Scientist: How does a small helical binder grip a site where methionines, aromatic rings and flat, glycine-rich strands lie beside charged glutamates? The target is a YCII-related domain-containing protein from an Actinomycetes bacterium.

The target sequence is MAQFLLSVHAVAGNPPPSMAVIEQMYADVGSFNTDLMAAGSFVFGGGLQPANESTVVDATGDQPTVRDGVRTTGPETLGGFWVIDVADPDTAQQWAIRASRACAGPIEVRPFQPEA

The starting binder is SKEKIDLGPLIMSMPFQADFVLSPEEDKEFLSLLREGMETGNYDKLIEFLSNQPALRPYADGLRRWREQ

Folding the sequences together gives this model.
């Protein structure tokens, strides 16, 4: 068994989808979550608060610093994610294909390091 | 200039969270109020709805800031 992070990113400045797309996305993500849980593959997941609620904390200098915003540059910010526990990377990819269709966007699949 | 509203994280947060997201009835209300906002440009009712949900209050605050531009 191995764990994978499936990530959804929001892109700043993109127009919202149509309501028809949003309603289909809710149904499809709901079905995805139900099936992921029924398969015993769901570990944890959720949607994040808006990116502007983030702070960046850096204590590597003489005194800690805290600034508003996200750590990365560019227009993409992490919006939501799933952590899944599956037999192999091919199974993770199959879940990610379905998640990408449900979210109408790319899904980043990142394997976790194995537990010691 | 007025920054575009970013509804993406709000739209995604509702189906992901098991314990802190709306009931099925509240999901329907959310989608109805979101539709009204997107069709009319007036998000006042959506803002009020989100303000009454502690986990979603930051999205209400964001929409208020957008409105006040």
């Amino acid at each position: 068994m191995a764990q994978f992070l499936l990530s959804v990113h929001a892109v700043a400045g993109n127009p919202p989808p149509s309501m028809a797309v949003i309603e289909q996305m809710y149904a499809d993500v709901g079905s995805f979550n139900t099936d992921l849980m029924a398969a015993g593959s769901f570990v944890f997941g959720g949607g994040l608060q808006p990116a502007n609620e983030s702070t960046v904390v850096d204590a590597t200098g003489d005194q800690p610093t805290v600034r508003d915003g996200v750590r990365t540059t560019g227009p993409e910010t992490l919006g939501g994610f799933w952590v899944i526990d599956v037999a192999d990377p091919d199974t993770a990819q199959q879940w990610a294909i379905r998640a990408s269709r449900a979210c109408a966007g790319p899904i980043e699949v990142r394997p976790f390091q194995p537990e010691a | 200039s007025k920054e575009k509203i970013d509804l993406g994280p709000l739209i995604m947060s509702m189906p992901f969270q098991a314990d802190f997201v709306l009931s099925p009835e509240e999901d329907k209300e959310f989608l109805s109020l979101l539709r009204e906002g997107m069709e009319t440009g007036n998000y006042d009712k959506l803002i009020e709805f989100l303000s009454n949900q502690p986990a979603l209050r930051p999205y209400a605050d964001g929409l208020r800031r957008w409105r006040e531009q």

Colleague: It has to cover greasy surface while leaving polar groups with partners. Every structure and binding verdict here comes from computation, not from experiment. At the start, the binder's first helix lays Phe16 against target Gly46, Gly47, Phe81 and Trp82. Its second helix covers target Met19, Ile22, Glu23 and Tyr26, and its fourth reaches target Gln49 and Pro50.

Scientist: Each mutation is in the binder, and each trial is compared with the best design so far, the reference. What about Arg35 to Val with Tyr59 to His?

Colleague: The pair is predicted to diminish binding. Arg35 forms a salt bridge with target Glu23, and Tyr59 hydrogen-bonds to the backbone of target Leu48. The variant has no reliable placement, so its contacts are unknown, and either mutation could be responsible.

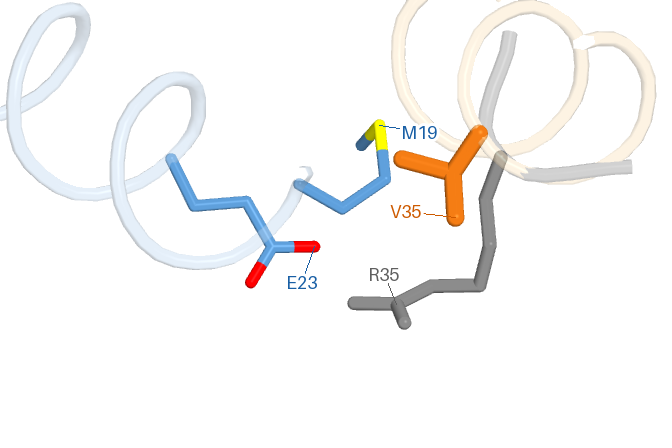
Arg35 to Val, overlaid on the earlier pose near target Met19 and Glu23, with the old side chain gray, the new one orange and target residues blue. Only one of the repeated predictions is pictured each time, with dashes for its possible hydrogen bonds; some don't hold up in repeat predictions, and the text doesn't count them.

Scientist: And Leu7 to Ile, Phe16 to Val and Leu34 to Ala?

Colleague: Together they are expected to hurt. Leu7 touches target Pro16, Phe16 covers the glycine-rich patch, and Leu34 meets target Met19 and Ile22. Shrinking the latter two could leave gaps, but the variant's position is too uncertain to tell.

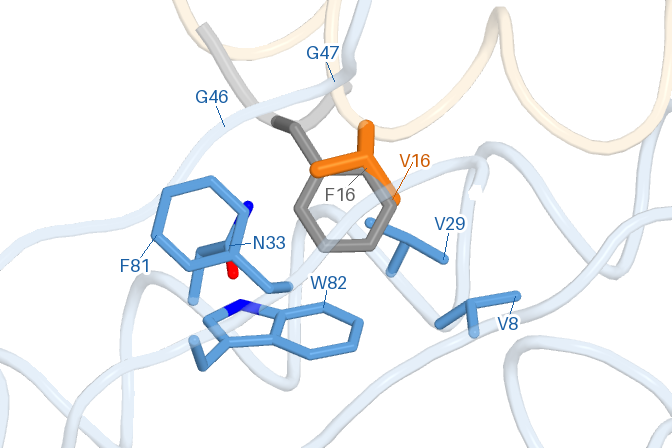
Phe16 to Val, with target Gly46, Gly47, Phe81 and Trp82.

Scientist: What does Leu34 to His do alone?

Colleague: It is predicted to be severely damaging. No trustworthy binding arrangement emerges. A flat, polar ring presumably replaces leucine poorly against target Met19 and Ile22, which offer it little hydrogen bonding.

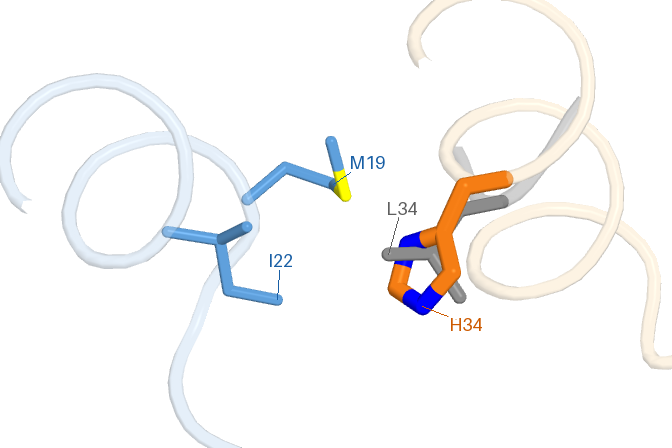
Leu34 to His, superimposed on the earlier pose beside target Met19 and Ile22.

Scientist: How about Pro58 to Ala, in the fourth helix?

Colleague: That is predicted to boost binding, so it enters the reference. Proline touches target Gln49 and Glu53, while alanine keeps only Gln49. Elsewhere, binder Leu10, Ile11 and Met12 gain target Pro50, Pro16 and Pro17 respectively, though other first-helix contacts disappear. Removing proline's rigid ring may let the binder settle differently.

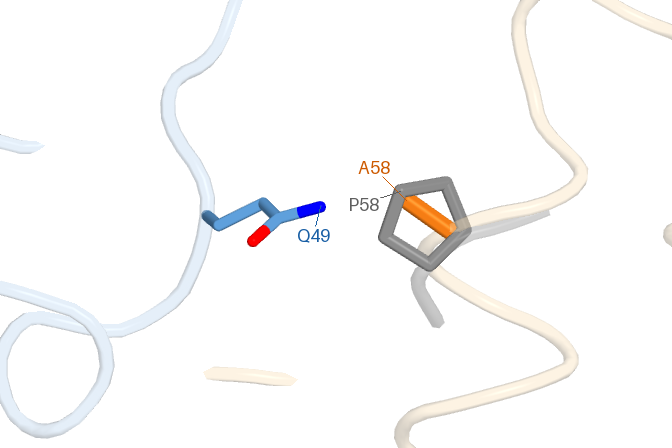
Pro58 to Ala near target Gln49, with the old binder laid onto the new pose.

Scientist: With Ala58 in place, what about Arg35 to Met?

Colleague: Binding is predicted to diminish sharply. Methionine touches target Met19, Ile22 and Glu23, but the salt bridge is gone and the binder shifts. I infer that greasy contact cannot replace a positive charge beside that glutamate.

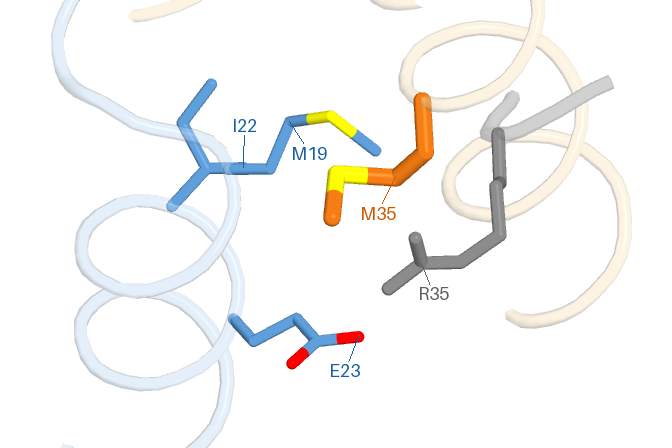
Arg35 to Met, with target Met19, Ile22 and Glu23.

Scientist: And Leu22 to Phe with Leu34 to Tyr?

Colleague: Expect these to hurt badly. Binder position 22, in a loop, only grazes target Tyr26 either way. Tyr34 still meets target Met19 and Ile22, but the binder moves and loses its new first-helix contacts with the target prolines. The ring at 34 may fit poorly, though this trial doesn't isolate it.

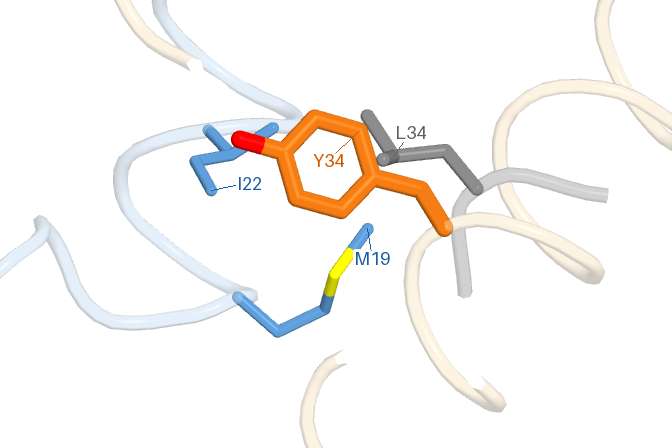
Leu34 to Tyr beside target Met19 and Ile22.

Scientist: What happens with Phe16 to Leu and Leu31 to Met?

Colleague: The combination is predicted to be damaging. Leu16 keeps target Gly46, Gly47 and Trp82 but loses Val29 and Gly80. Met31, in the second helix, stays on target Tyr26 and trades Met19 for Ile22 and Glu23. Glycines leave backbone exposed, which a broad ring may cover better, but Met31 could share the blame.

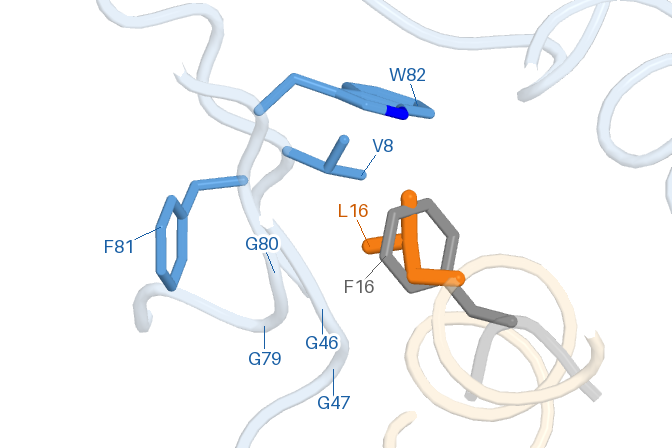
Phe16 to Leu, with target Gly46, Gly47, Gly80 and Trp82.

Scientist: What about Ser13 to Tyr, in the first helix?

Colleague: It is expected to hurt. Serine just brushes target Leu48 and Gly79, whereas tyrosine rests on Gly79 and hydrogen-bonds to its backbone. However, binder Leu10 loses target Pro50, and binder Met12 loses target Pro17 and Met25. Accommodating the ring apparently costs more than the bond returns.

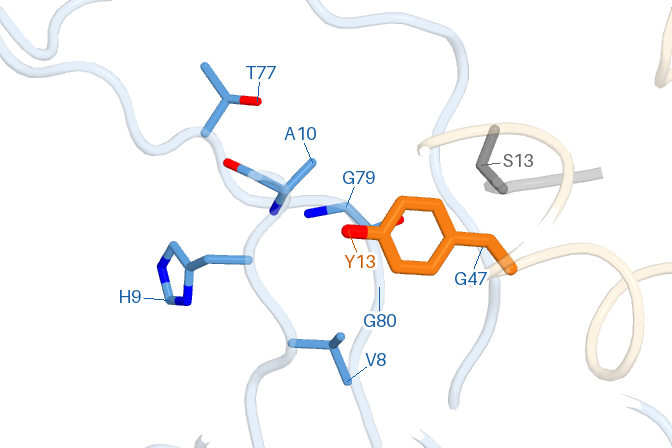
Ser13 to Tyr, with target Gly47, Gly79 and Gly80.

Scientist: Take Leu10 to Asn, Asp19 to Ile and Asp27 to Tyr.

Colleague: That set is predicted to diminish binding greatly. In the reference, Leu10 touches target Pro50, Asp19 sits against target Tyr26 and Val29 while bonding to the Gly30 backbone, and Asp27 hydrogen-bonds to target Tyr26. The variant cannot be placed with confidence, so the cause stays open.

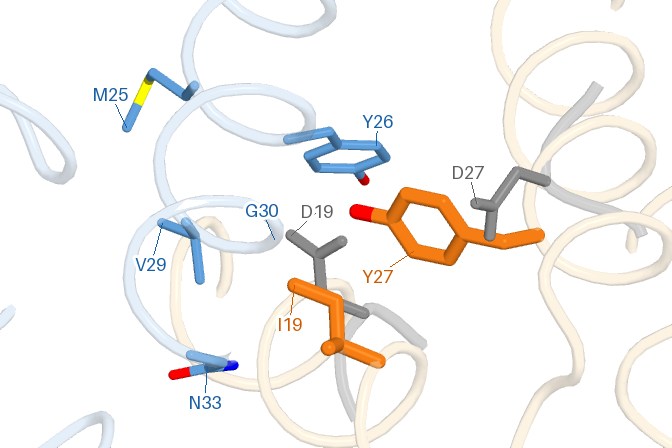
Asp19 to Ile and Asp27 to Tyr, with target Tyr26, Val29 and Gly30.

Scientist: And Leu34 to Trp?

Colleague: A large drop in binding is predicted. Tryptophan still reaches target Met19 and Ile22, but binder Pro15 loses target Ile22, and binder Phe16 and Asp19 lose target Val29. Hydrophobicity alone seems insufficient here: leucine's size and branched shape probably matter too.

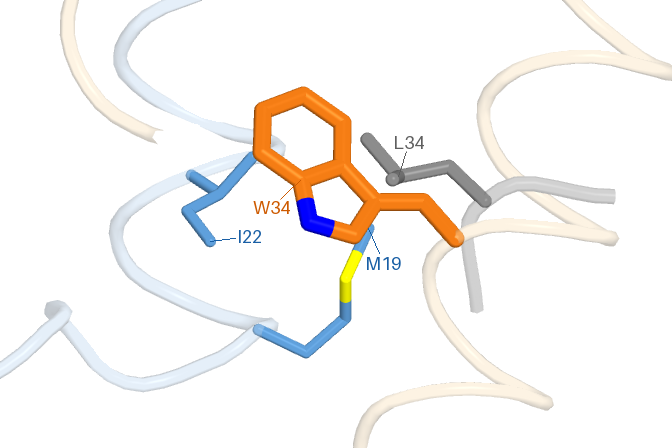
Leu34 to Trp against target Met19 and Ile22.

Scientist: How does Leu10 to Gln fare?

Colleague: It is predicted to be damaging. Glutamine keeps the contact with target Pro50, and hydrogen bonds elsewhere both form and break. The contacts don't clearly explain the result, though a proline ring may prefer a nonpolar neighbor.

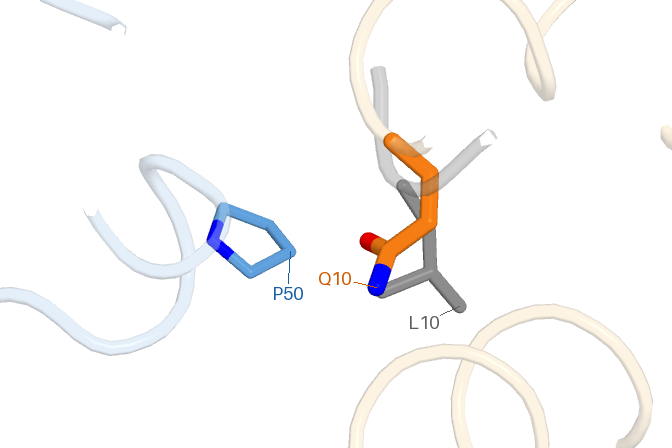
Leu10 to Gln beside target Pro50.

Scientist: What about Asp19 to Ala, Asp27 to Gly and Gly62 to Asn?

Colleague: These are expected to help, and all join the reference. Ala19 stays against target Tyr26 and Val29, and Gly27 only skims that tyrosine, so both aspartates' hydrogen bonds go. In the fourth helix, Asn62 reaches target Pro50, where glycine had no consistent contact. Binder Phe16 also gains target Cys103. Small, neutral residues may spare the cost of burying charge without adding bulk, but no single mutation can be credited.

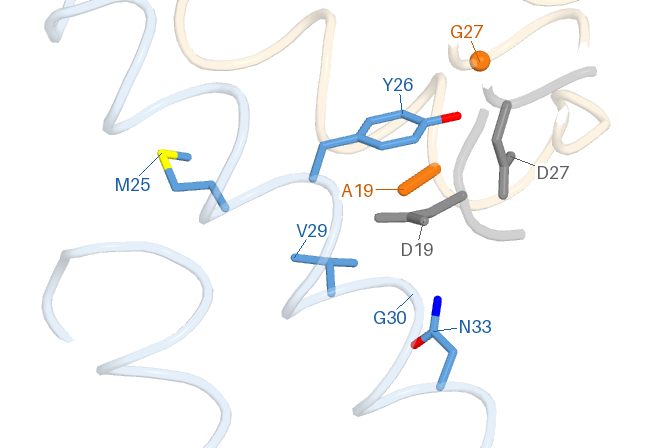
Asp19 to Ala and Asp27 to Gly, with target Tyr26, Val29 and Gly30.

Scientist: From there, Ile5 to Gln with Pro15 to Val?

Colleague: They are predicted to boost binding substantially, and both are carried forward. Ile5, in the opening loop, scarcely reaches target Asn52, whereas Gln5 hydrogen-bonds to target Glu53. Pro15 touches target Ile22, and Val15 extends that to Met25 and Tyr26. Binder Glu3 and Ser13 gain hydrogen bonds to target Asn52 and Leu48 respectively. Valine may fill the greasy patch better while restoring a backbone NH to the helix, though the mutations arrive together.

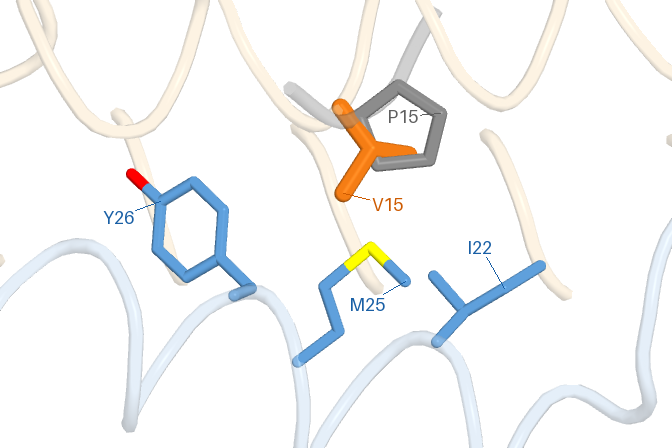
Pro15 to Val, with target Ile22, Met25 and Tyr26.

Scientist: What about Gln5 to Val and Asn62 to Gln?

Colleague: The pair is predicted to be tolerated, with no clear gain, so the reference stands. Val5 gives up the hydrogen bond to target Glu53. Gln62 keeps asparagine's own bond to Glu53, adds one to target Asn52 and leaves Pro50. Either these changes offset each other, or the Gln5 bond matters little.

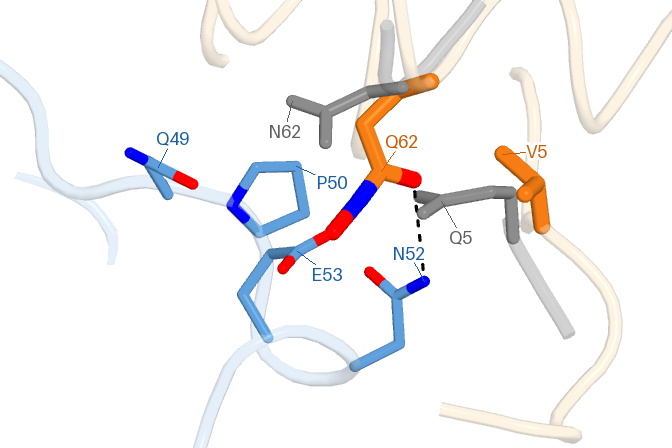
Asn62 to Gln and Gln5 to Val, with target Pro50, Asn52 and Glu53.

Scientist: And Val15 to Leu?

Colleague: Predicted binding is essentially unchanged, and valine stays. Leucine holds target Ile22 and Tyr26 but loses Met25. The position seems to accept more than one aliphatic shape.

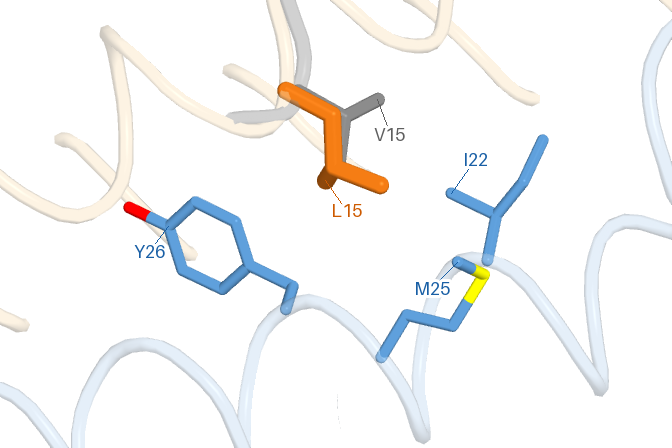
Val15 to Leu near target Ile22, Met25 and Tyr26.

Scientist: How about Val15 to Ile, Leu34 to Tyr and Arg65 to His?

Colleague: This combination is expected to hurt. Ile15 loses target Met25, Tyr34 retains target Met19 and Ile22, and His65, in the fourth helix, gives up arginine's salt bridge to target Glu53. Given the earlier trials, I suspect the ring at 34 or the lost charge more than Ile15.

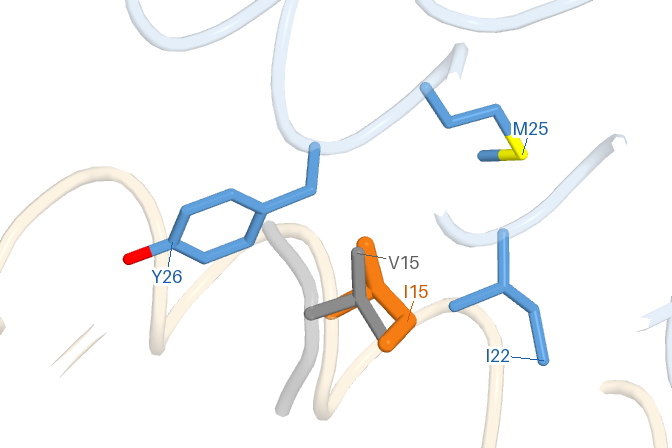
Val15 to Ile, with target Ile22, Met25 and Tyr26.

Scientist: And Gln5 to Val with Tyr59 to Phe?

Colleague: They are predicted to be tolerated, leaving the reference as it is. Val5 again lacks the bond to target Glu53, and Phe59, with no hydroxyl, loses the bond to the target Leu48 backbone. Neither appears essential. That hints that Val15 supplies much of the earlier gain, without proving it.

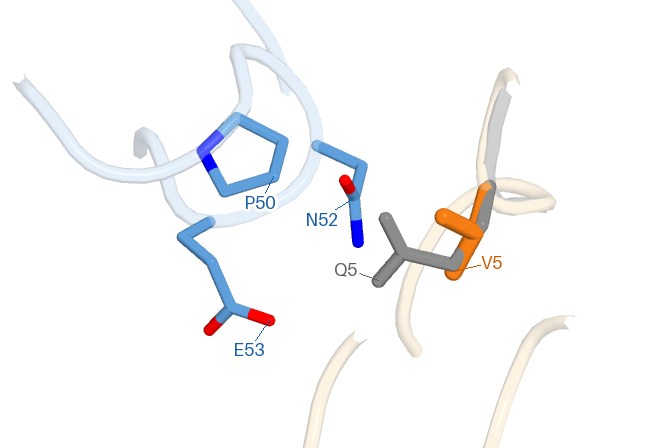
Gln5 to Val near target Pro50, Asn52 and Glu53.

Scientist: Which design comes out best overall?

Colleague: The one carrying Gln5, Val15, Ala19, Gly27, Ala58 and Asn62. It is predicted to bind far better than the start, with a confidently modelled interface.

Its sequence is SKEKQDLGPLIMSMVFQAAFVLSPEEGKEFLSLLREGMETGNYDKLIEFLSNQPALRAYADNLRRWREQ

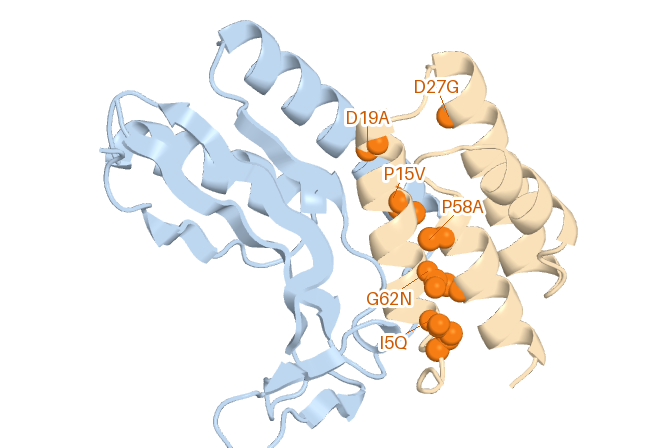
The final complex, with the target pale blue, the binder pale orange and side chains that differ from the start as orange spheres.

Scientist: So what does this target want from a binder?

Colleague: The predictions favor a closely fitted nonpolar center. Binder Phe16 and Phe20 lie over the glycine-rich strand and Trp82 of the target, although Phe20 is untested. Position 15 suits valine or leucine against target Ile22 and Tyr26, position 34 suits leucine against target Met19 and Ile22, and position 10 suits leucine against target Pro50.

At the edges, they favor binder Arg35 paired with target Glu23 and, less certainly, binder Arg65 with target Glu53. Alanine is preferred to proline at binder position 58, while small, neutral residues at 19 and 27 are favored as a package with Asn62. The hydrogen bonds from binder positions 5 and 59 look optional. The predictions argue against rings at binder position 34, tyrosine at 13, polar amides at 10 and removing the charge at 35.